# Fitting a helical minibinder to an ASCH domain

A protein surface that mixes oily and charged groups poses a chemical problem: a binder must cover the nonpolar parts while offering partners to any polar groups it strips of water. The site on this target, an ASCH domain-containing protein from candidate phyla bacteria, is such a mixture, with prolines, leucines and tyrosines lying among glutamates and lysines.

The target sequence: MKTIYFTVGEPYKSLILQGKKTVEGRLCKGKFSELQVGDFLQFQDTGECLEIIALTHYPSFKAMLENEGLKHTLPGITEIDHGREVYYQFYTPEEEKTFGVLAISIRLKTT

The starting design, a 78-residue minibinder that meets it with two helices: NNLSGSPSSRAGLKRRIRRIKNRIAYTKKVLAMTKAERAAAGASGKSAKLSVKIRSLEEALEKLRARLAEAEEALRAL

The predicted pose of the binder on its target:
Amino acid sequence: MKTIYFTVGEPYKSLILQGKKTVEGRLCKGKFSELQVGDFLQFQDTGECLEIIALTHYPSFKAMLENEGLKHTLPGITEIDHGREVYYQFYTPEEEKTFGVLAISIRLKTT
Amino acid sequence: NNLSGSPSSRAGLKRRIRRIKNRIAYTKKVLAMTKAERAAAGASGKSAKLSVKIRSLEEALEKLRARLAEAEEALRAL
């Protein structure tokens, strides 16, 4: 089991820490391509630790949003197209096509 | 890198502005949800933890509004 340090901006970090956002979406590249169930993600800035309980690959953010649900990925957003635009502030459609999308199902680790 | 006067630079700034505005709107929604949750929590450490999150969200909004103002000024300068 390994721990990968990462950063998440607001409001997504607060949604994770409140238990409302349970699926983190990333391109399947770099350190995220090496994740395994049971590994941990730890916030680099504040140190909270998340257990990875599932990893699911999708060809696109649209597919992830449709299959995982907006309530788990982007609580309070009600339209898939709006959800896609959220991810495109961080990623390009070209990167999405090249690397694919990783849905990281997480649970906040107590202590 | 900034491309002075190019159409792709202007279009890029417009996209950035739209995305910042959307993130501000979403952050405001989450802040409102978090405040409602705190109001409903009553006494306990849960209320204190929610107050910490509220401060973090308010700080994020301040930063996003500053980034928006910078991007809007950059667009006006084109």

All structures and binding outcomes here are computed, not measured. Each step mutates the parent sequence, meaning the best binder so far, and is compared with it. Only an improvement replaces the parent.

## 1. What does p.Leu57Glu do?

Predicted affinity falls sharply, and the binder cannot be placed reliably. Leu57, on its second helix, rests against the target's Glu10, Pro11 and Ser14. Glutamate probably spoils that nonpolar packing while setting one negative charge beside another.

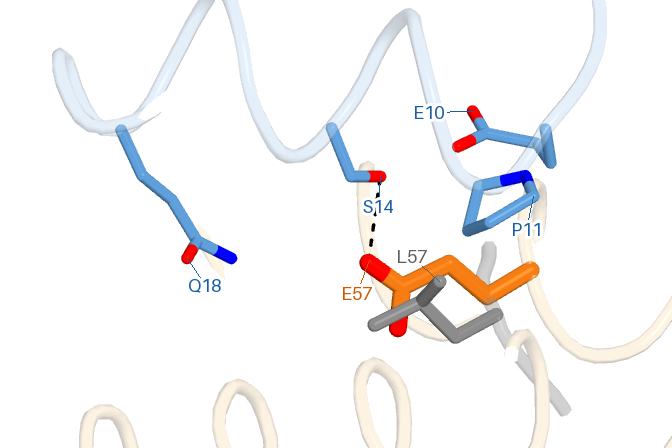
The p.Leu57Glu mutation near target Glu10, Pro11 and Ser14, with the old side chain gray, the new one orange and target residues blue. Throughout, dashed lines are the polar contacts of just the one model drawn; some don't hold up in repeat predictions, and the text doesn't count them.

## 2. How do p.Tyr26Trp, p.Thr34Leu and p.Ser56Arg fare together?

The modelled interface deteriorates badly, leaving no trustworthy pose. Tyr26, on the binder's first helix, nestles among target Pro11, Tyr12, Leu15, Pro75 and Ile77 and hydrogen-bonds to the Pro75 backbone. Thr34 and Ser56 hydrogen-bond to target Gln18 and Glu10, respectively. All three replacements are larger, and any could disturb the fit.

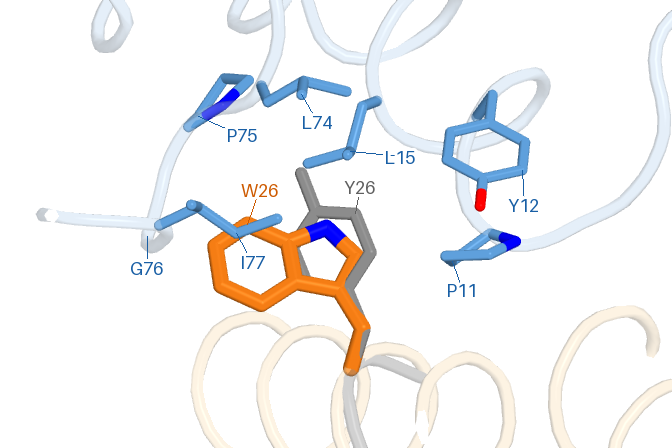
The p.Tyr26Trp mutation, overlaid on the parent's pose near target Pro11, Tyr12 and Pro75.

## 3. What comes of p.Arg18Tyr, p.Arg23Lys and p.Tyr26Arg?

This is a far poorer predicted binder, with no dependable placement. On the first helix, Arg18 forms a salt bridge with target Glu85, and Arg23 hydrogen-bonds to the target's Glu10 backbone. The variant removes the former's charge, shortens the latter and puts a charge into Tyr26's largely nonpolar surroundings.

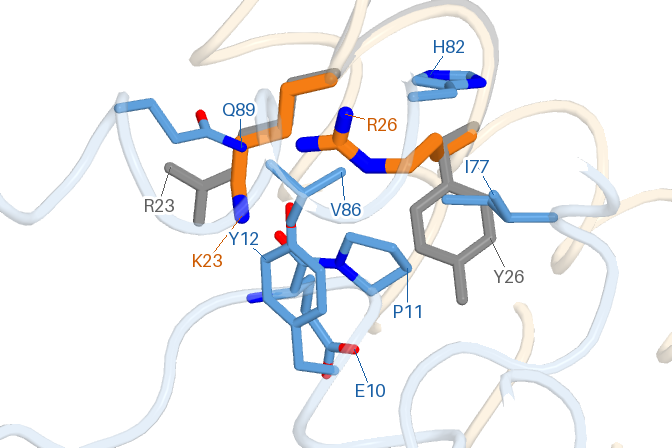
The p.Tyr26Arg and p.Arg23Lys mutations, overlaid on the parent's pose near target Glu10, Pro11 and Tyr12.

## 4. What about p.Asn22Ser, p.Tyr26Arg and p.Ser56Glu?

Predicted affinity falls steeply, and the docking becomes uncertain. Binder Asn22 only grazes target His82, so the other mutations seem likelier causes: position 26 loses its ring, and glutamate at 56 could repel target Glu10.

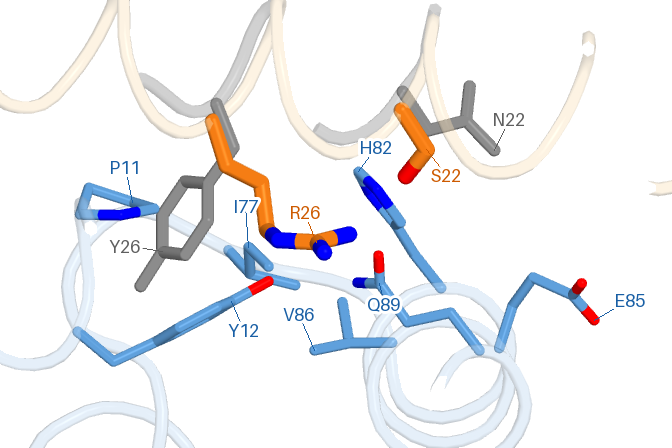
The p.Tyr26Arg and p.Asn22Ser mutations, overlaid on the parent's pose near target Tyr12, Ile77 and His82.

## 5. How does p.Arg18Phe fare?

The modelled interface deteriorates. The binder's new phenylalanine lies against target Glu85 but cannot form arginine's salt bridge. A neutral ring is presumably a poor partner for a carboxylate.

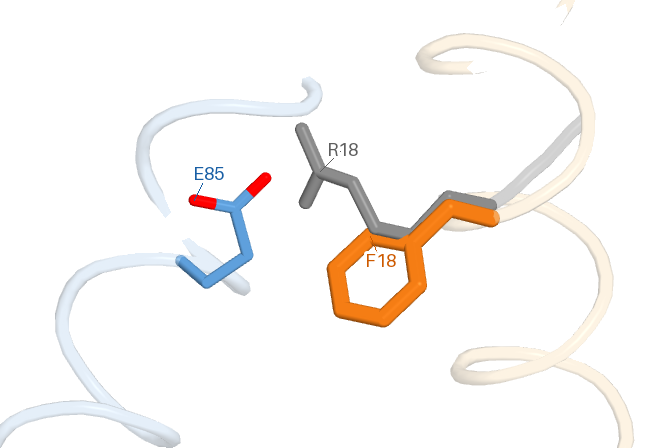
The p.Arg18Phe mutation beside target Glu85.

## 6. What follows from p.Arg19Phe, p.Arg23Leu and p.Glu58Gln?

The result is a much poorer predicted binder whose position is unresolved. Binder Arg19 also pairs with target Glu85, while Glu58 has no lasting contact. Nonpolar side chains at 19 and 23 can supply neither that salt bridge nor Arg23's hydrogen bond, which may explain the decline.

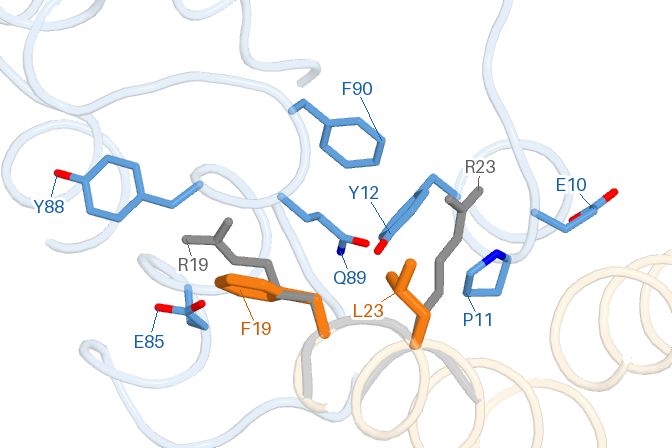
The p.Arg19Phe and p.Arg23Leu mutations, overlaid on the parent's pose near target Glu10, Glu85 and Gln89.

## 7. What do p.Arg19His, p.Tyr26Trp and p.Leu57Asn do?

Predicted affinity falls a long way, and no convincing complex emerges. In the binder, histidine is shorter than Arg19 and mostly uncharged, tryptophan lacks Tyr26's hydroxyl, and asparagine makes the Leu57 contact polar. Their effects cannot be separated.

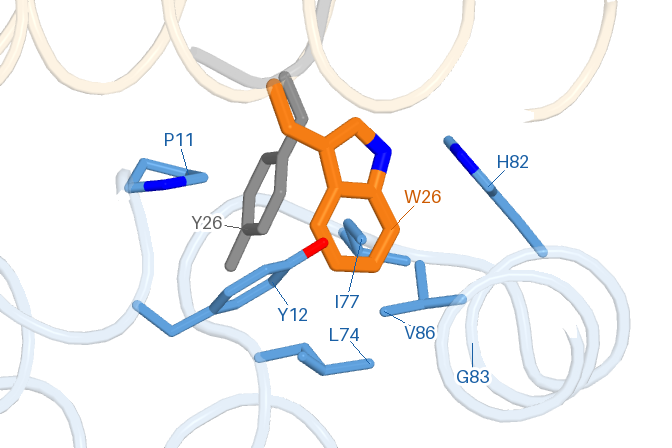
The p.Tyr26Trp mutation, overlaid on the parent's pose near target Pro11, Tyr12 and Ile77.

## 8. How do p.Arg19Phe, p.Asn22Trp and p.Lys29Ala turn out?

The modelled interface deteriorates severely, and its geometry is in doubt. Binder Lys29 hydrogen-bonds to the backbone of target Gly76, which alanine's methyl group cannot do. Two bulky rings also arrive on the first helix and might crowd the target.

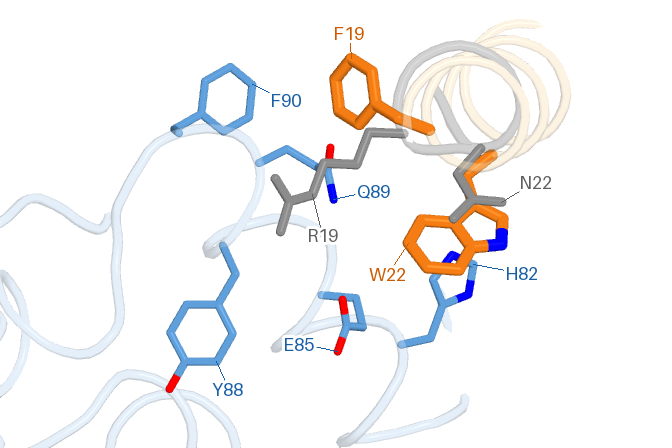
The p.Arg19Phe and p.Asn22Trp mutations near target His82, Glu85 and Gln89.

## 9. What happens with p.Arg23Met, p.Val30Pro and p.Glu37Asp?

They give a far poorer predicted binder that settles into no clear pose. Binder Val30 covers target Pro11 and Leu15, and proline here could kink the first helix. Methionine also forfeits Arg23's hydrogen bond, and aspartate shortens Glu37, which forms a salt bridge with target Lys20.

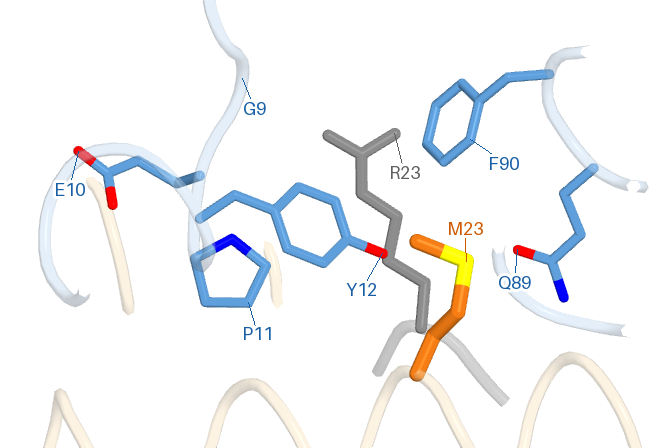
The p.Arg23Met mutation near target Glu10, Pro11 and Phe90.

## 10. What is the effect of p.Asn22Gly, p.Arg23Ile and p.Thr27Ala?

Predicted affinity falls heavily, with no reliable arrangement to inspect. Binder Thr27 touches target Pro11, and alanine offers less surface. Glycine tends to loosen helices, and isoleucine cannot replace Arg23's hydrogen bond, so each could contribute.

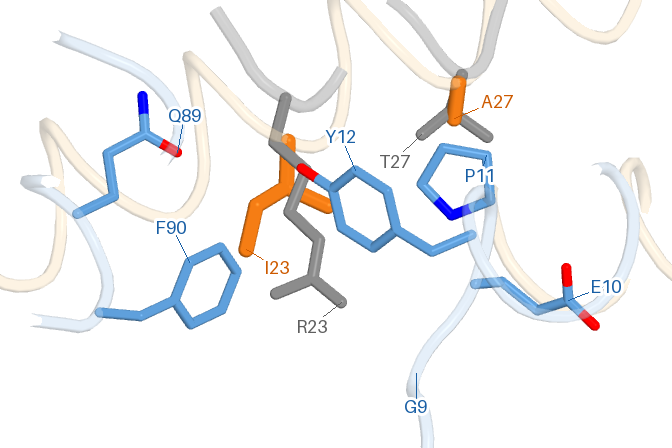
The p.Arg23Ile and p.Thr27Ala mutations near target Glu10, Pro11 and Tyr12.

## 11. Where do p.Arg19Phe, p.Arg23Gln and p.Thr27Lys lead?

The modelled interface deteriorates greatly, and the binder's placement is unclear. Lysine brings a long, charged chain to the spot facing target Pro11. Every variant replacing binder Arg23 has fared badly, though always with other mutations present.

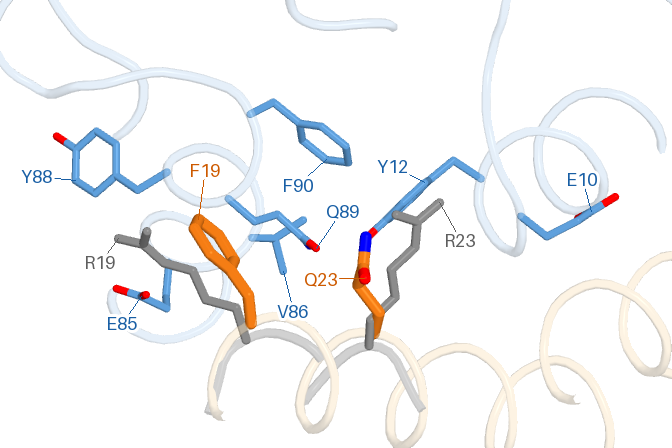
The p.Arg23Gln and p.Arg19Phe mutations, overlaid on the parent's pose near target Glu10, Glu85 and Gln89.

## 12. What does p.Val30Gln change?

It makes a much poorer predicted binder, lacking a credible pose. The valine's compact hydrocarbon suits the target's Pro11 and Leu15. Glutamine is longer, and its amide would probably lose water there without gaining a partner.

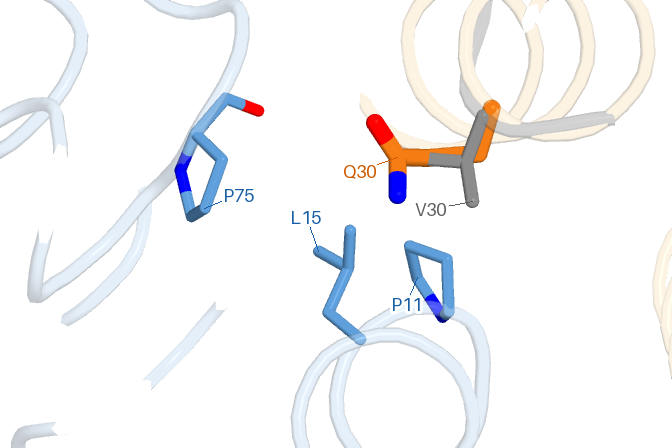
The p.Val30Gln mutation near target Pro11, Leu15 and Pro75.

## 13. How do p.Asn1Gln, p.Gly5His and p.Arg15Lys fare?

Predicted affinity rises, and all three enter the parent sequence. Binder positions 1 and 5 lie in the opening loop and 15 in the first helix. None touches the target consistently before or after, so contacts do not explain the gain.

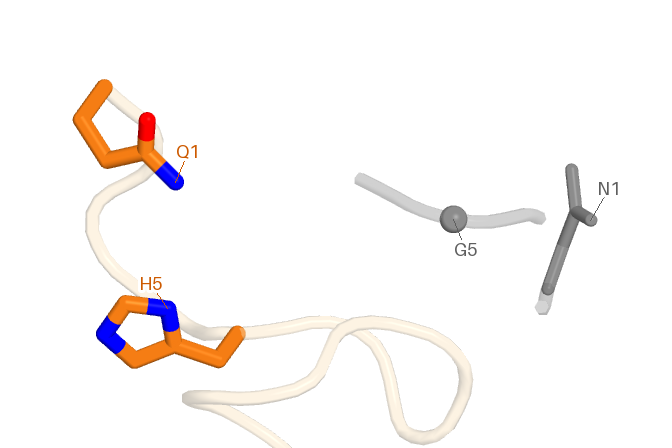
The p.Asn1Gln and p.Gly5His mutations, with the old binder overlaid on the new pose and no target residue close enough to draw.

## 14. What comes of p.Lys53Arg?

The modelled interface improves greatly, and the mutation is carried forward. Lys53, on the binder's second helix, leans only on target Leu17. Arginine keeps that contact, forms a salt bridge with target Glu10, hydrogen-bonds to Ser14 and lies against Ser14 and Gln18. Its broad guanidinium group can serve several partners, apparently outweighing the like charge of nearby target Lys13.

Elsewhere, binder Thr34 and Leu50 gain packing against target Gln18, while binder Arg19 loses its packing against target Tyr88.

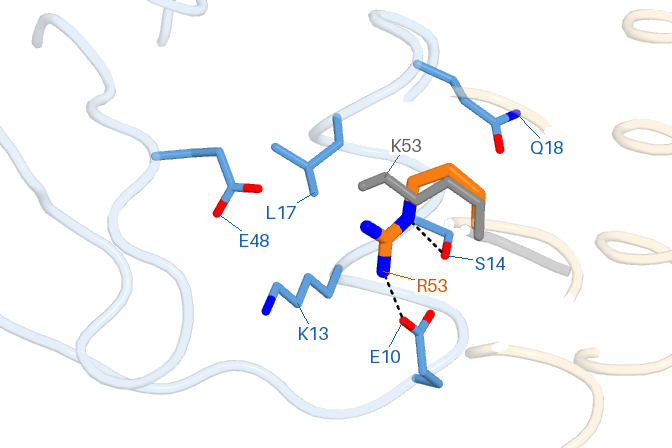
The p.Lys53Arg mutation near target Glu10, Lys13, Ser14, Leu17 and Gln18.

## 15. What happens with p.Thr27Trp?

Predicted affinity falls sharply, and the complex no longer has a well-defined pose. The binder's small threonine sits directly against target Pro11, where there is probably no room for a double ring.

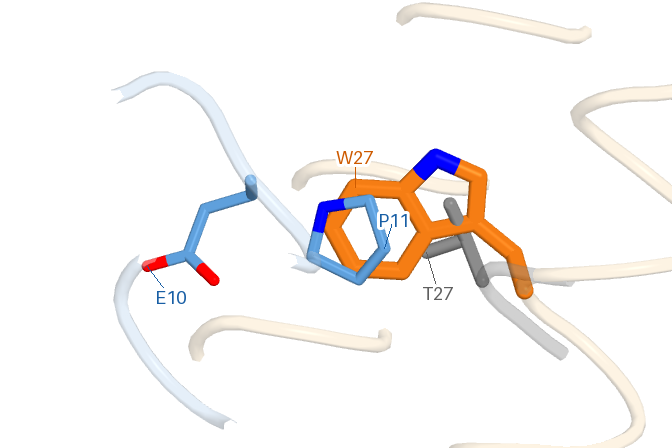
The p.Thr27Trp mutation near target Glu10 and Pro11.

## 16. What do p.Lys29Met, p.Val30Glu and p.Arg53Ala do?

The variant is a far poorer predicted binder and cannot be positioned with confidence. Methionine cannot make Lys29's hydrogen bond to target Gly76, glutamate brings charge to target Pro11 and Leu15, and alanine removes Arg53's polar network. No single mutation can be blamed.

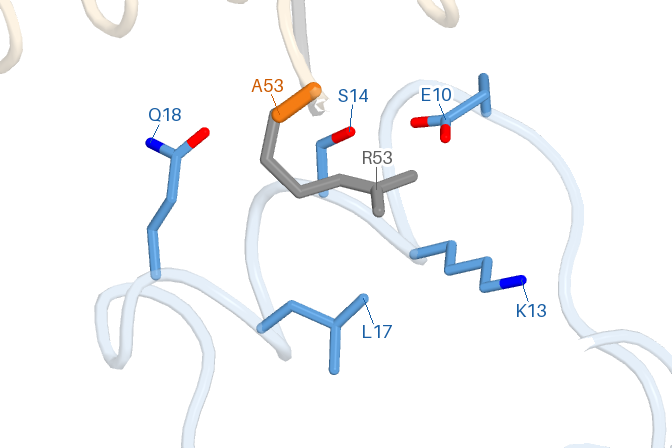
The p.Arg53Ala mutation, overlaid on the parent's pose near target Glu10, Ser14 and Leu17.

## 17. How does p.Arg19Gln turn out?

Predicted affinity holds about steady, so the parent sequence stays. Glutamine keeps Arg19's packing against target Gln89 but loses the salt bridge to Glu85 and a hydrogen bond to the Tyr88 backbone. These bonds seem dispensable, perhaps because binder Arg18 can also pair with Glu85.

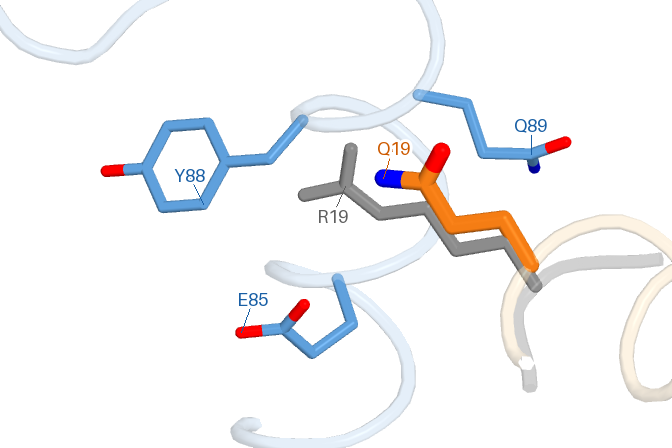
The p.Arg19Gln mutation near target Glu85, Tyr88 and Gln89.

## 18. What is the effect of p.Glu37Ser?

The modelled interface is about as good as before, and the mutation is not kept. Serine gives up the salt bridge to target Lys20, merely brushing it and Gln18. Water may compete with that bridge, limiting its worth.

Binder Arg18 also loses its bridge to target Glu85 and Tyr26 its packing on target Pro75, while Arg53 moves away from target Lys13. Losses and relieved repulsion may offset one another.

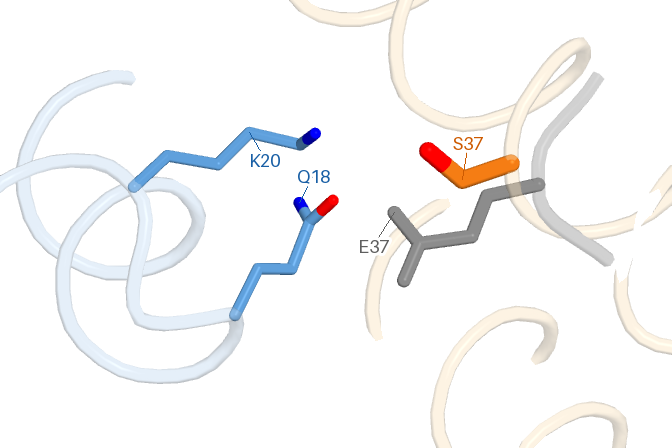
The p.Glu37Ser mutation near target Gln18 and Lys20.

## 19. What follows from p.Tyr26Met?

The modelled interface deteriorates drastically. Methionine still touches target Pro11, Tyr12 and Ile77, but loses Leu15, Leu74 and Pro75, including the backbone hydrogen bond. Binder Lys29's hydrogen bond, Thr34's packing and Glu37's salt bridge also disappear. Tyrosine's ring and hydroxyl thus appear to seat much of the first helix.

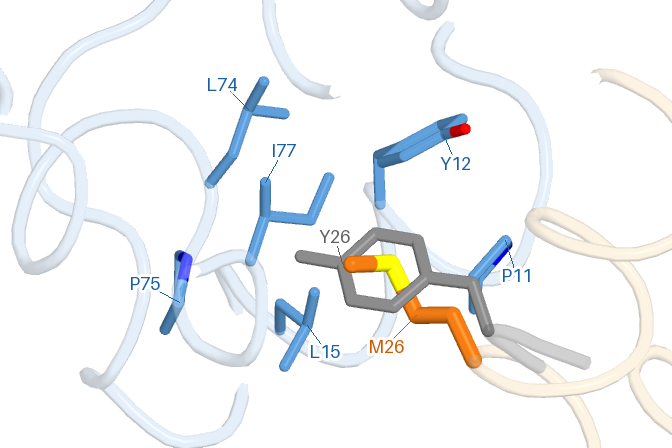
The p.Tyr26Met mutation among target Pro11, Tyr12, Leu15, Leu74, Pro75 and Ile77.

## What this target wants from a binder

The best design comes from step 14 and carries p.Asn1Gln, p.Gly5His, p.Arg15Lys and p.Lys53Arg. It is a far better predicted binder than the start, with a confidently modelled interface.

Its sequence: QNLSHSPSSRAGLKKRIRRIKNRIAYTKKVLAMTKAERAAAGASGKSAKLSVRIRSLEEALEKLRARLAEAEEALRAL

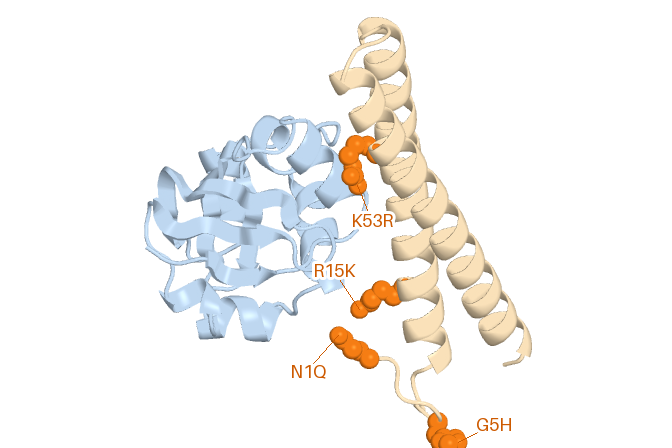
The whole final complex, with the target pale blue, the binder pale orange and side chains that differ from the start as orange spheres.

The predictions favor a snug, uncharged core around the target's Pro11. In the binder, that means tyrosine at 26 for packing and a backbone hydrogen bond, a small residue at 27, and nonpolar valine and leucine at 30 and 57.

Around this core they favor arginine at binder position 53, reaching target Glu10 and Ser14, and arginine over phenylalanine at 18, facing target Glu85. Binder Arg23, Lys29, Thr34 and Ser56 supply hydrogen bonds that may be worth keeping, though none was tested alone. Positions 19 and 37 each tolerate a neutral polar replacement.

The computed results argue against replacing the binder's Tyr26, adding bulk at 27, or putting polar or charged groups at 30 and 57.